# Designing a minibinder against CheX

The target is the chemotaxis protein CheX from Metabacillus.

Target sequence: MSATDLKIVTTIQEAMMNSIKQIIPLQTVKVDSKTGSKEITLNFAVLVGLTGEIKGKILYKGEVSLFSSVGNIMFGMEIEGDMLKSFAGELGNMISGGFCTNVSANGMTVDITSPTILDGNSTISGFKEAVELDVLFQNNETLNIAVMID

Starting binder sequence: NKIFEYFEIFLELLEKDPGDPESLLDRAKNLKKFLEEMYDYIIEHAKENGYSEEETKKFLKELFKRLEKYIEELEDKYEEEKKRR

Every structure here is computed, and every verdict on binding rests on a prediction about the interface rather than a measurement.

1. The first template, meaning the best design so far, is the starting binder. Its E37, in helix 2, only grazes target M83 and S86. Is E37Y predicted to be tolerated without loss of affinity? No, predicted affinity falls. The variant has no reliable modelled pose, so its contacts are unknown. A bulky ring may fit this spot less well than a flexible, charged side chain. The template keeps E37.

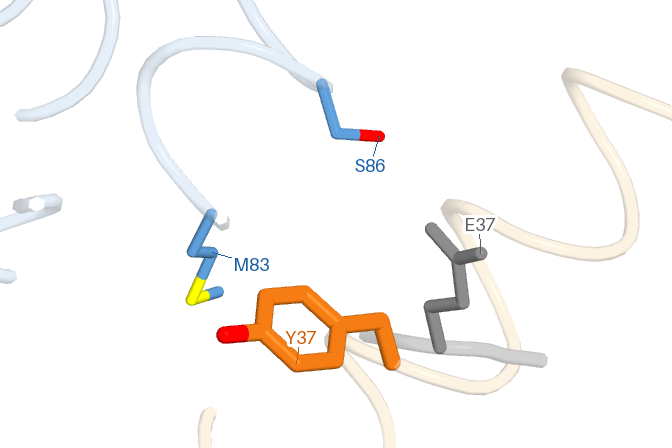
E37Y beside target M83 and S86, with the old side chain in gray, the new one in orange and target residues in blue. These views use one predicted model apiece and draw its polar contacts as dashes; the description keeps to bonds found in a majority of the models.

2. Binder M38, in helix 2, rests against target F75, M77 and M83. Does M38I damage the modelled interface? No, binding is expected to hold at about the same level. I38 still meets F75 and M83 but loses M77, which suggests that a similarly sized hydrophobic residue can do most of methionine's job. With nothing gained, M38 stays.

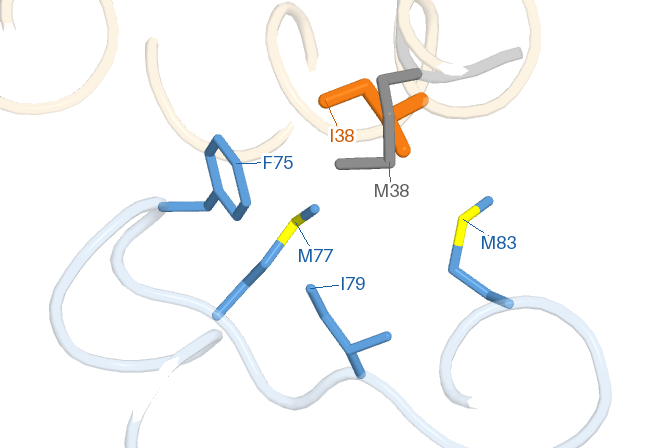
M38I with target F75, M77, I79 and M83.

3. In helix 1, binder Y6 lies against target P25 and M74. Does Y6L give better predicted affinity than the template has? No, predicted affinity is poorer. No trustworthy pose emerges to explain why. Leucine offers only hydrocarbon, so losing the polar group may play a part. The replacement is dropped.

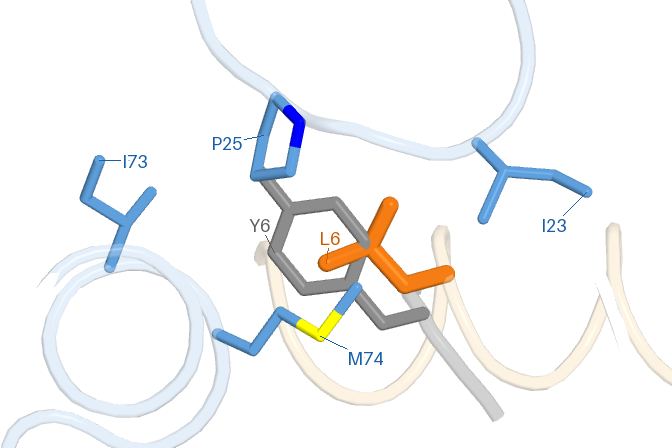
Y6L with target I23, P25, I73 and M74.

4. Binder N49, in helix 2, makes only glancing contact with G76 in a target loop. What is the net effect of N49S on predicted binding? There is essentially none. The variant's pose is uncertain, but one small polar residue plausibly serves as well as another at the fringe of the interface. The template is unchanged.

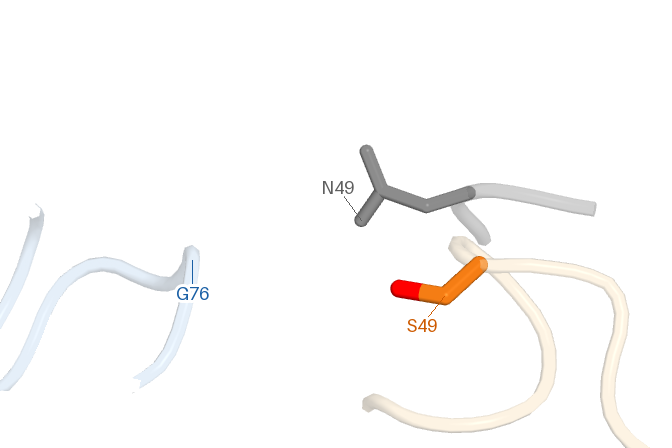
N49S with target G76.

5. The binder still has Y6 against target P25 and M74. Does Y6T weaken or strengthen its predicted grip? It strengthens the modelled grip greatly. T6 hydrogen-bonds to the backbone of M74 and nestles against M74 and F75. Threonine's short side chain probably lets helix 1 settle close to the target, with its hydroxyl meeting the backbone and its methyl group suiting the hydrophobic surroundings. This variant becomes the template.

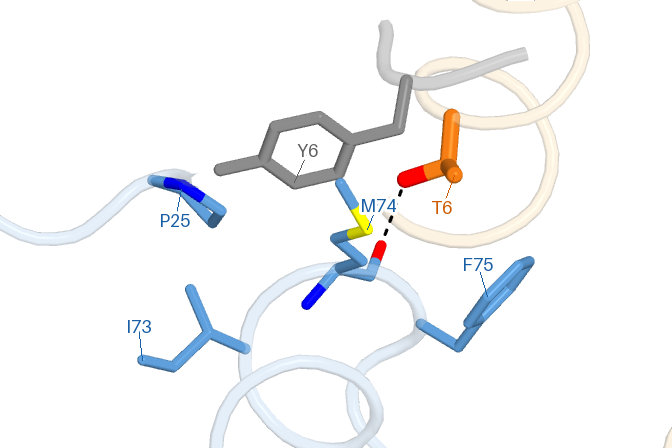
Y6T with target P25, I73, M74 and F75.

6. Binder F34, in helix 2, contacts target F75, S86, F87 and E90. Is F34I tolerated without loss of predicted affinity? No, the computed loss is large, and the variant cannot be placed with confidence. Isoleucine is hydrophobic too, but it probably lacks the reach and flat face needed to span a site containing two target phenylalanines. F34 stays.

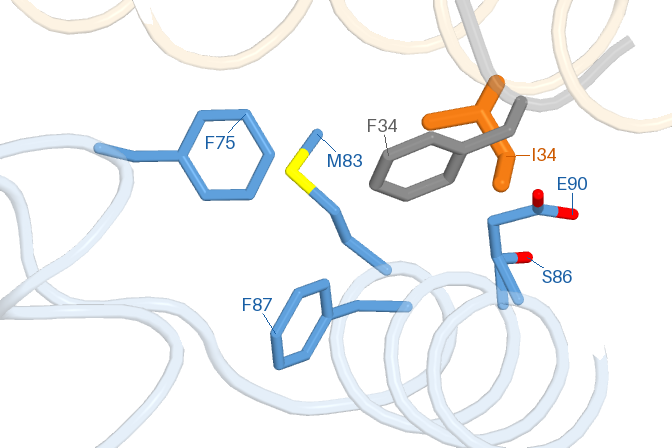
F34I with target F75, M83, S86, F87 and E90.

7. Binder M38 sits among target F75, M77 and M83. Does M38R damage the interface? Yes, binding is predicted to suffer badly. There is no dependable pose to inspect, but arginine would bring a charge into a cluster of nonpolar side chains, where shedding its water is likely to be costly. The template keeps M38.

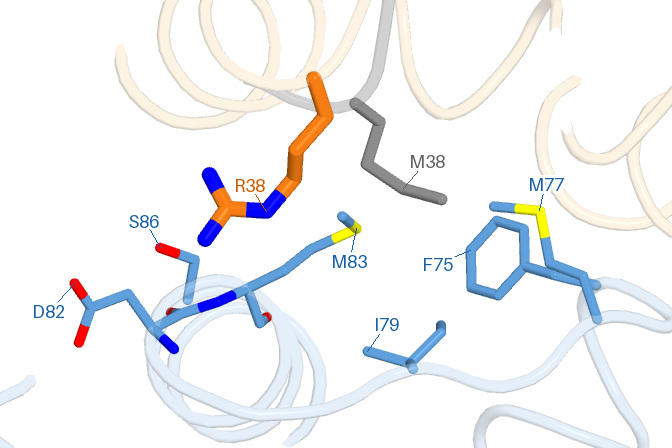
M38R, laid onto the earlier design's pose, with target F75, M77, I79, D82, M83 and S86.

8. Binder L13, in helix 1, touches target I23, while binder R27, in helix 2, touches target I112. Do L13I and R27M together give better predicted affinity than the template has? No, it is predicted to be far poorer. I13 now meets target G98 and T101, and M27 keeps I112 while adding packing and a backbone hydrogen bond with target N93. Binder T6, F7 and F10 also find new partners, but T6 loses its bond to the M74 backbone and its contact with F75, and F10 leaves M74. Helix 1 appears to have slipped from a favorable position. Neither replacement can be blamed alone, and both are dropped.

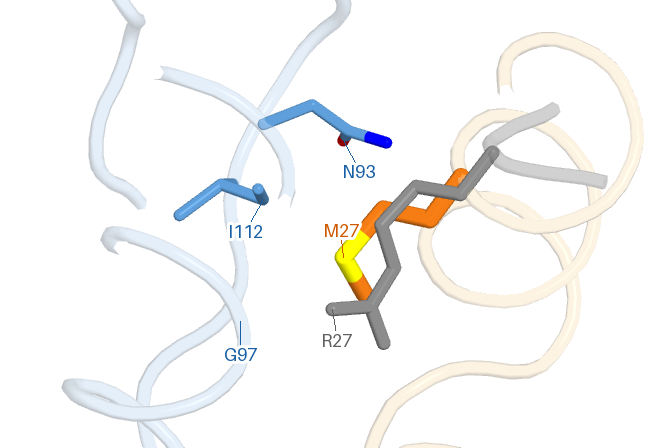
R27M with target N93, G97 and I112.

9. In helix 2, binder N30 brushes target E90, N93, S114 and P115, and binder F34 lies against target F75, S86, F87 and E90. What is the net effect of N30D with F34H? A large net loss in binding is predicted, with no convincing pose. Aspartate could be repelled by E90, and histidine is smaller and more polar than phenylalanine. Either or both might be responsible, and neither is kept.

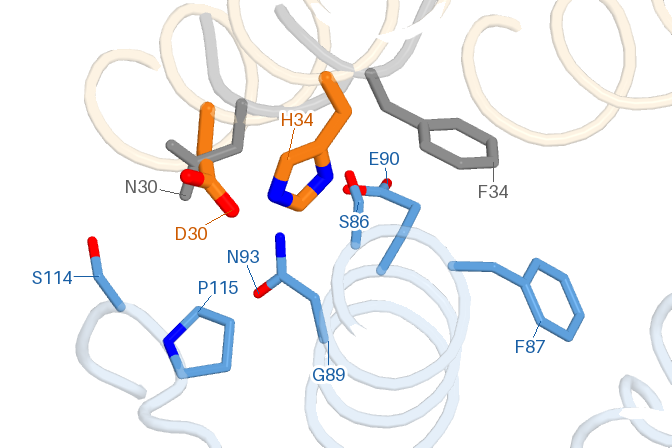
F34H and N30D with target S86, F87, G89, E90, N93, S114 and P115.

10. Binder T6 hydrogen-bonds to the backbone of target M74 and touches M74 and F75. Does T6F weaken or strengthen the grip? It weakens the predicted grip sharply, leaving the pose unresolved. Phenylalanine has no hydroxyl and restores the bulk that threonine removed. With the earlier tyrosine and leucine results, this suggests that the position favors a small hydrogen-bonding side chain. T6 stays.

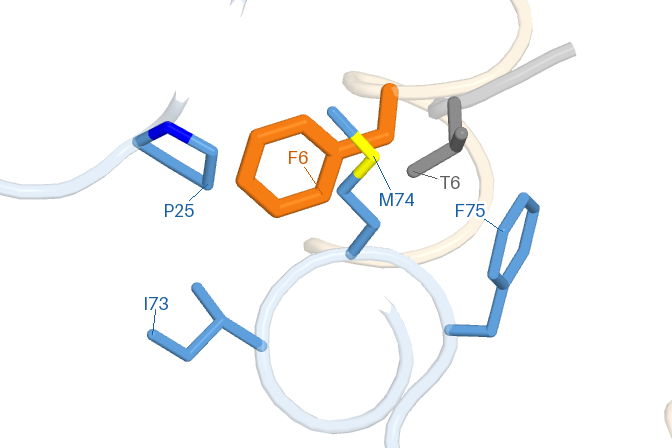
T6F with target P25, I73, M74 and F75.

11. Binder M38 remains in contact with target F75, M77 and M83. Is M38Y tolerated without loss of affinity? No, predicted affinity drops steeply, and no reliable pose is found. A rigid ring with a polar tip may not fit where methionine can bend. Since isoleucine is accepted and arginine is not, the site seems to prefer a medium-sized nonpolar residue. M38 is retained.

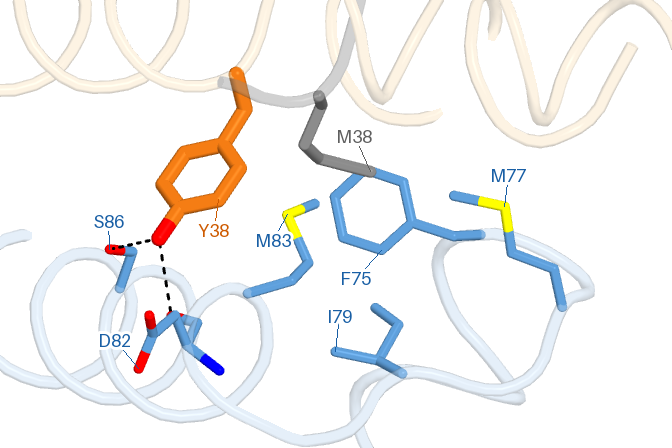
M38Y with target F75, M77, I79, D82, M83 and S86.

12. Binder N30 is only in light contact with target E90, N93, S114 and P115. Does N30Y damage the interface? No, binding is predicted to benefit greatly. Y30 packs against target S86, G89, E90 and P115 and hydrogen-bonds to the S86 backbone. Glycine has no side chain, so G89 probably leaves room for the ring to cover surface that asparagine hardly reaches. Elsewhere, binder F10 gains target F75 and E90, and binder R27 gains N93. Binder L13 leaves target I23 and binder S23 loses a hydrogen bond to target D111, while binder D20 no longer holds its like charge close to D111. This variant becomes the template.

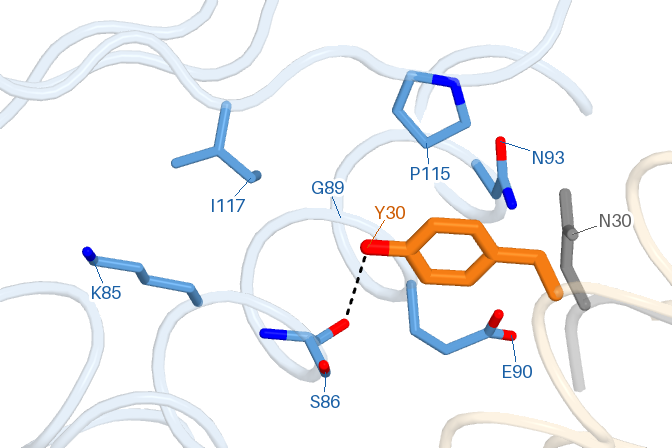
N30Y with target K85, S86, G89, E90, N93, P115 and I117.

13. In helix 2, binder D26 skims target S114, and binder R27 lies along target N93 and I112. Do D26T and R27W together give better affinity than the template has? No, predicted affinity is much poorer, and the pose is too uncertain to read. Tryptophan may crowd the site, and it removes a positive charge near target D111. Both variants lacking R27 fare badly, but each carries a second replacement, so arginine's role is unproven. The template stands.

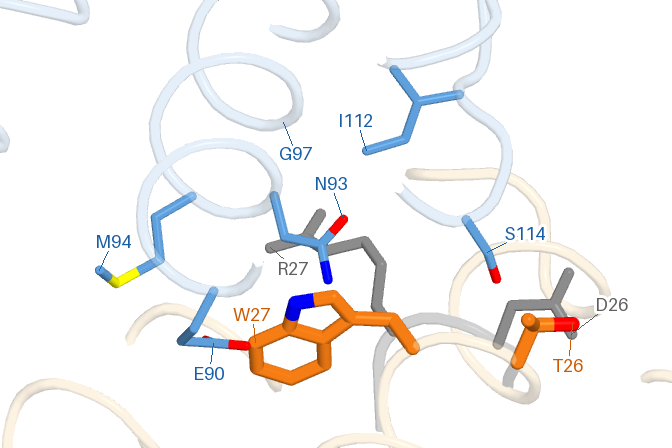
R27W and D26T, laid onto the earlier design's pose, with target E90, N93, M94, G97, I112 and S114.

14. Near the start of helix 1, binder I3 leans on target F75 and M77. What is the net effect of I3A? Predicted binding is about unchanged. A3 hardly reaches either residue, and binder M38 also loses touch with M77. These contacts apparently contribute little, perhaps because they lie at the rim of the hydrophobic patch. The template keeps I3.

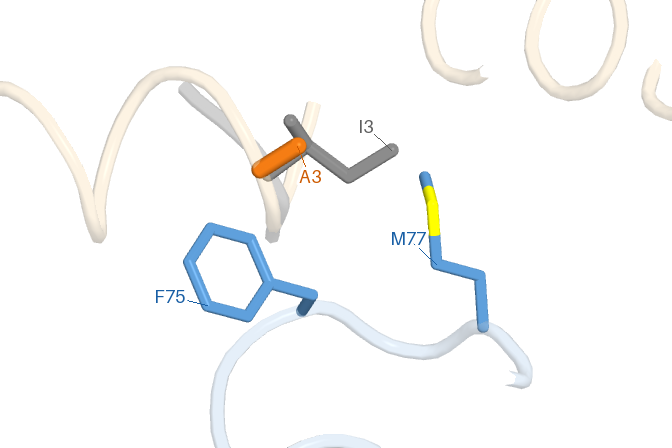
I3A with target F75 and M77.

15. Binder D20, in the loop between the helices, hydrogen-bonds through its backbone to target D111. Binder Y41, in helix 2, touches target M83. Do D20S and Y41A together weaken or strengthen the grip? They strengthen the predicted grip. S20 keeps the backbone bond and adds a side-chain hydrogen bond to D111, while A41 still touches M83. In the loop, binder D17 gains target G97 and binder P18 gains target C100 and T101, although binder S23 stops packing against D111. A neutral hydroxyl plausibly suits an acidic neighbor better than another acid does, but the two replacements are not tested separately. Both enter the template.

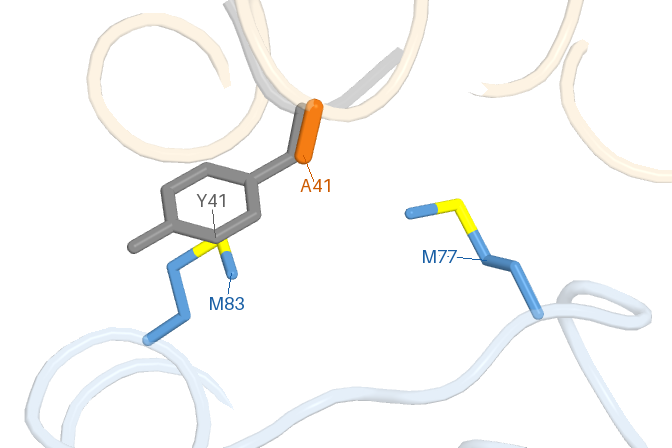
Y41A with target M77 and M83.

16. Binder T6 bonds to the backbone of target M74 and contacts M74 and F75, while binder F34 contacts target F75, S86, F87 and E90. Is T6I with F34P tolerated without loss of affinity? No, a large loss is predicted. I6 keeps the packing but cannot make the hydrogen bond, and P34 reaches only S86. Binder R27 loses a salt bridge to target D111, binder Y30 its packing on S86, and binder M38 its contact with target M77. Proline may also distort helix 2. The share due to each replacement is unknown, and both are dropped.

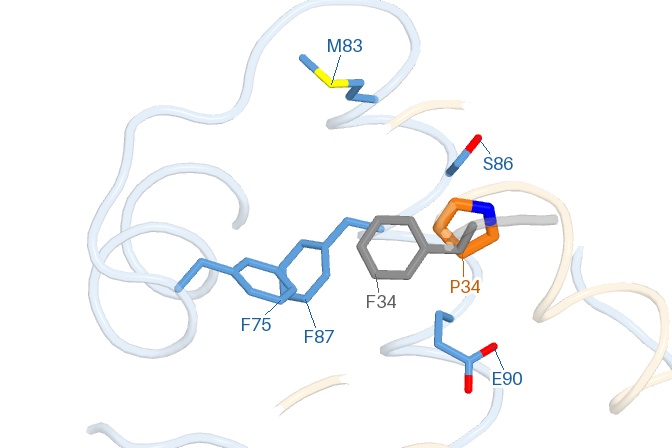
F34P with target F75, M83, S86, F87 and E90.

17. Binder L31, in helix 2, rests on target E90. Does L31F damage the interface? No, predicted binding holds about steady. F31 also meets E90 and finds no further partner, so the larger side chain seems to add little. Binder Y30 loses its hydrogen bond to the target S86 backbone, hinting that the ring's packing matters more than that bond. L31 stays.

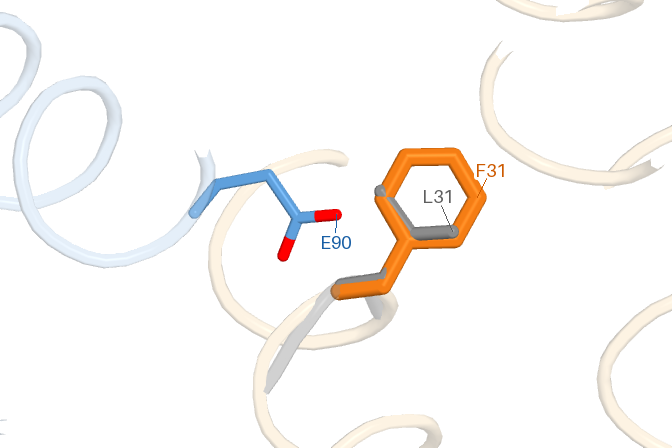
L31F with target E90.

18. Binder P18, in the loop, lies against target C100 and T101. Does P18S give better affinity than the template has? No, predicted affinity is about equal. S18 hydrogen-bonds to T101 through both backbone and side chain, but proline's packing is gone, and binder Y30 stops packing against target S86. The gains and losses may simply cancel. The template keeps P18.

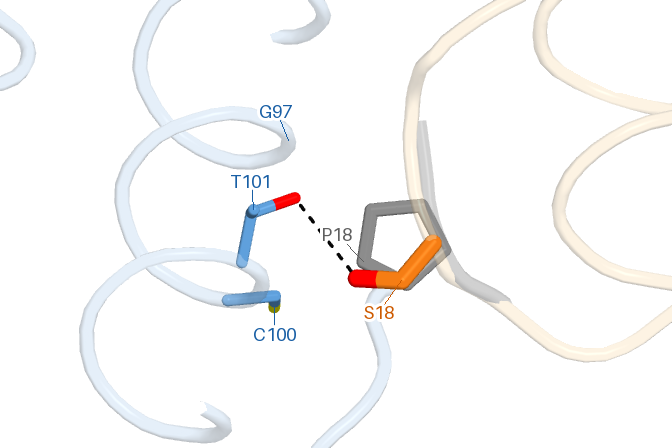
P18S with target G97, C100 and T101.

19. In helix 1, binder K2 hydrogen-bonds to the backbone of target I73 and touches target M74 and F75. Binder F10 contacts target M74, F75, F87, E90 and M94. What is the net effect of K2F with F10Y? A net loss in binding is predicted. F2 loses the hydrogen bond and only skims M74, F75 and G76, while Y10 gives up F75 and F87. Binder L13 gains M94, but binder D17 and P18 lose target G97 and C100, respectively. The lost bond, an added hydroxyl in a largely nonpolar site, or both could explain the result. Neither replacement is kept.

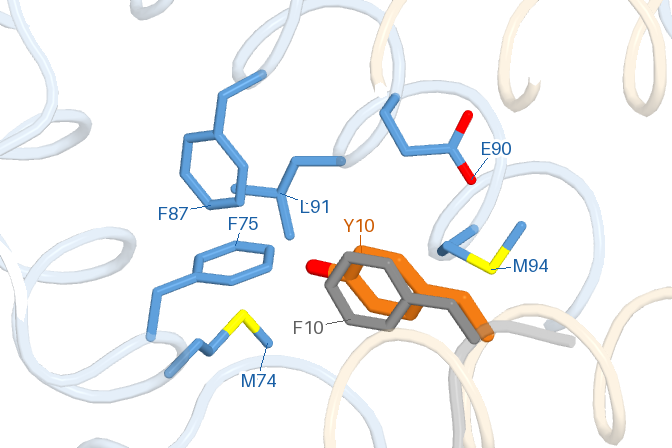
F10Y with target M74, F75, F87, E90, L91 and M94.

The best design overall is the template from round 15, carrying Y6T, D20S, N30Y and Y41A. Its modelled interface is confident, and it is predicted to bind far better than the starting binder.

Final binder sequence: NKIFETFEIFLELLEKDPGSPESLLDRAKYLKKFLEEMYDAIIEHAKENGYSEEETKKFLKELFKRLEKYIEELEDKYEEEKKRR

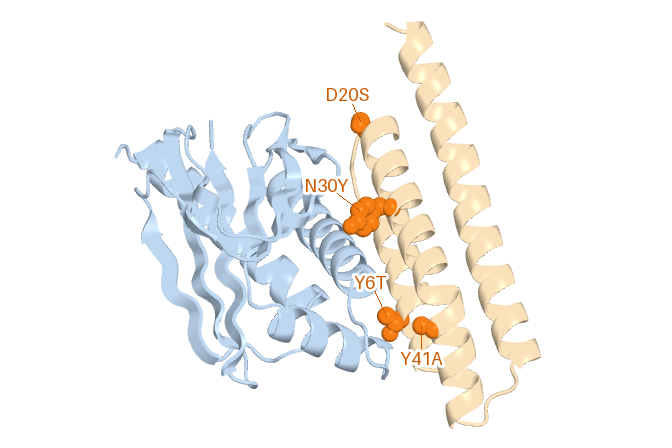
The final complex, with the target in pale blue, the binder in pale orange and side chains that differ from the start as orange spheres.

The predictions favor a binder that covers the hydrophobic patch formed by target M74, F75, M77, M83, F87 and M94. They favor phenylalanine at binder position 34, where even isoleucine fares badly, and methionine or isoleucine at 38 over arginine or tyrosine. Binder F10 also makes broad contact here, though it is never replaced alone.

The two largest predicted gains come from matching side-chain size and chemistry to the local surface: a small threonine at binder position 6 that reaches the target M74 backbone, and a tyrosine at 30 that lies over target G89 and P115. Around target D111, the models favor serine at binder positions 20 and 23 and arginine at 27, although none is tested in isolation. Binder positions 3, 18, 31 and 49 each accept the replacement tried with little predicted change.

The predictions argue against bulky or purely hydrophobic residues at binder position 6, loss of the phenyl ring at 34, charge or a large ring at 38, and tyrosine at 37. More tentatively, they discourage placing acidic side chains beside target E90 or D111.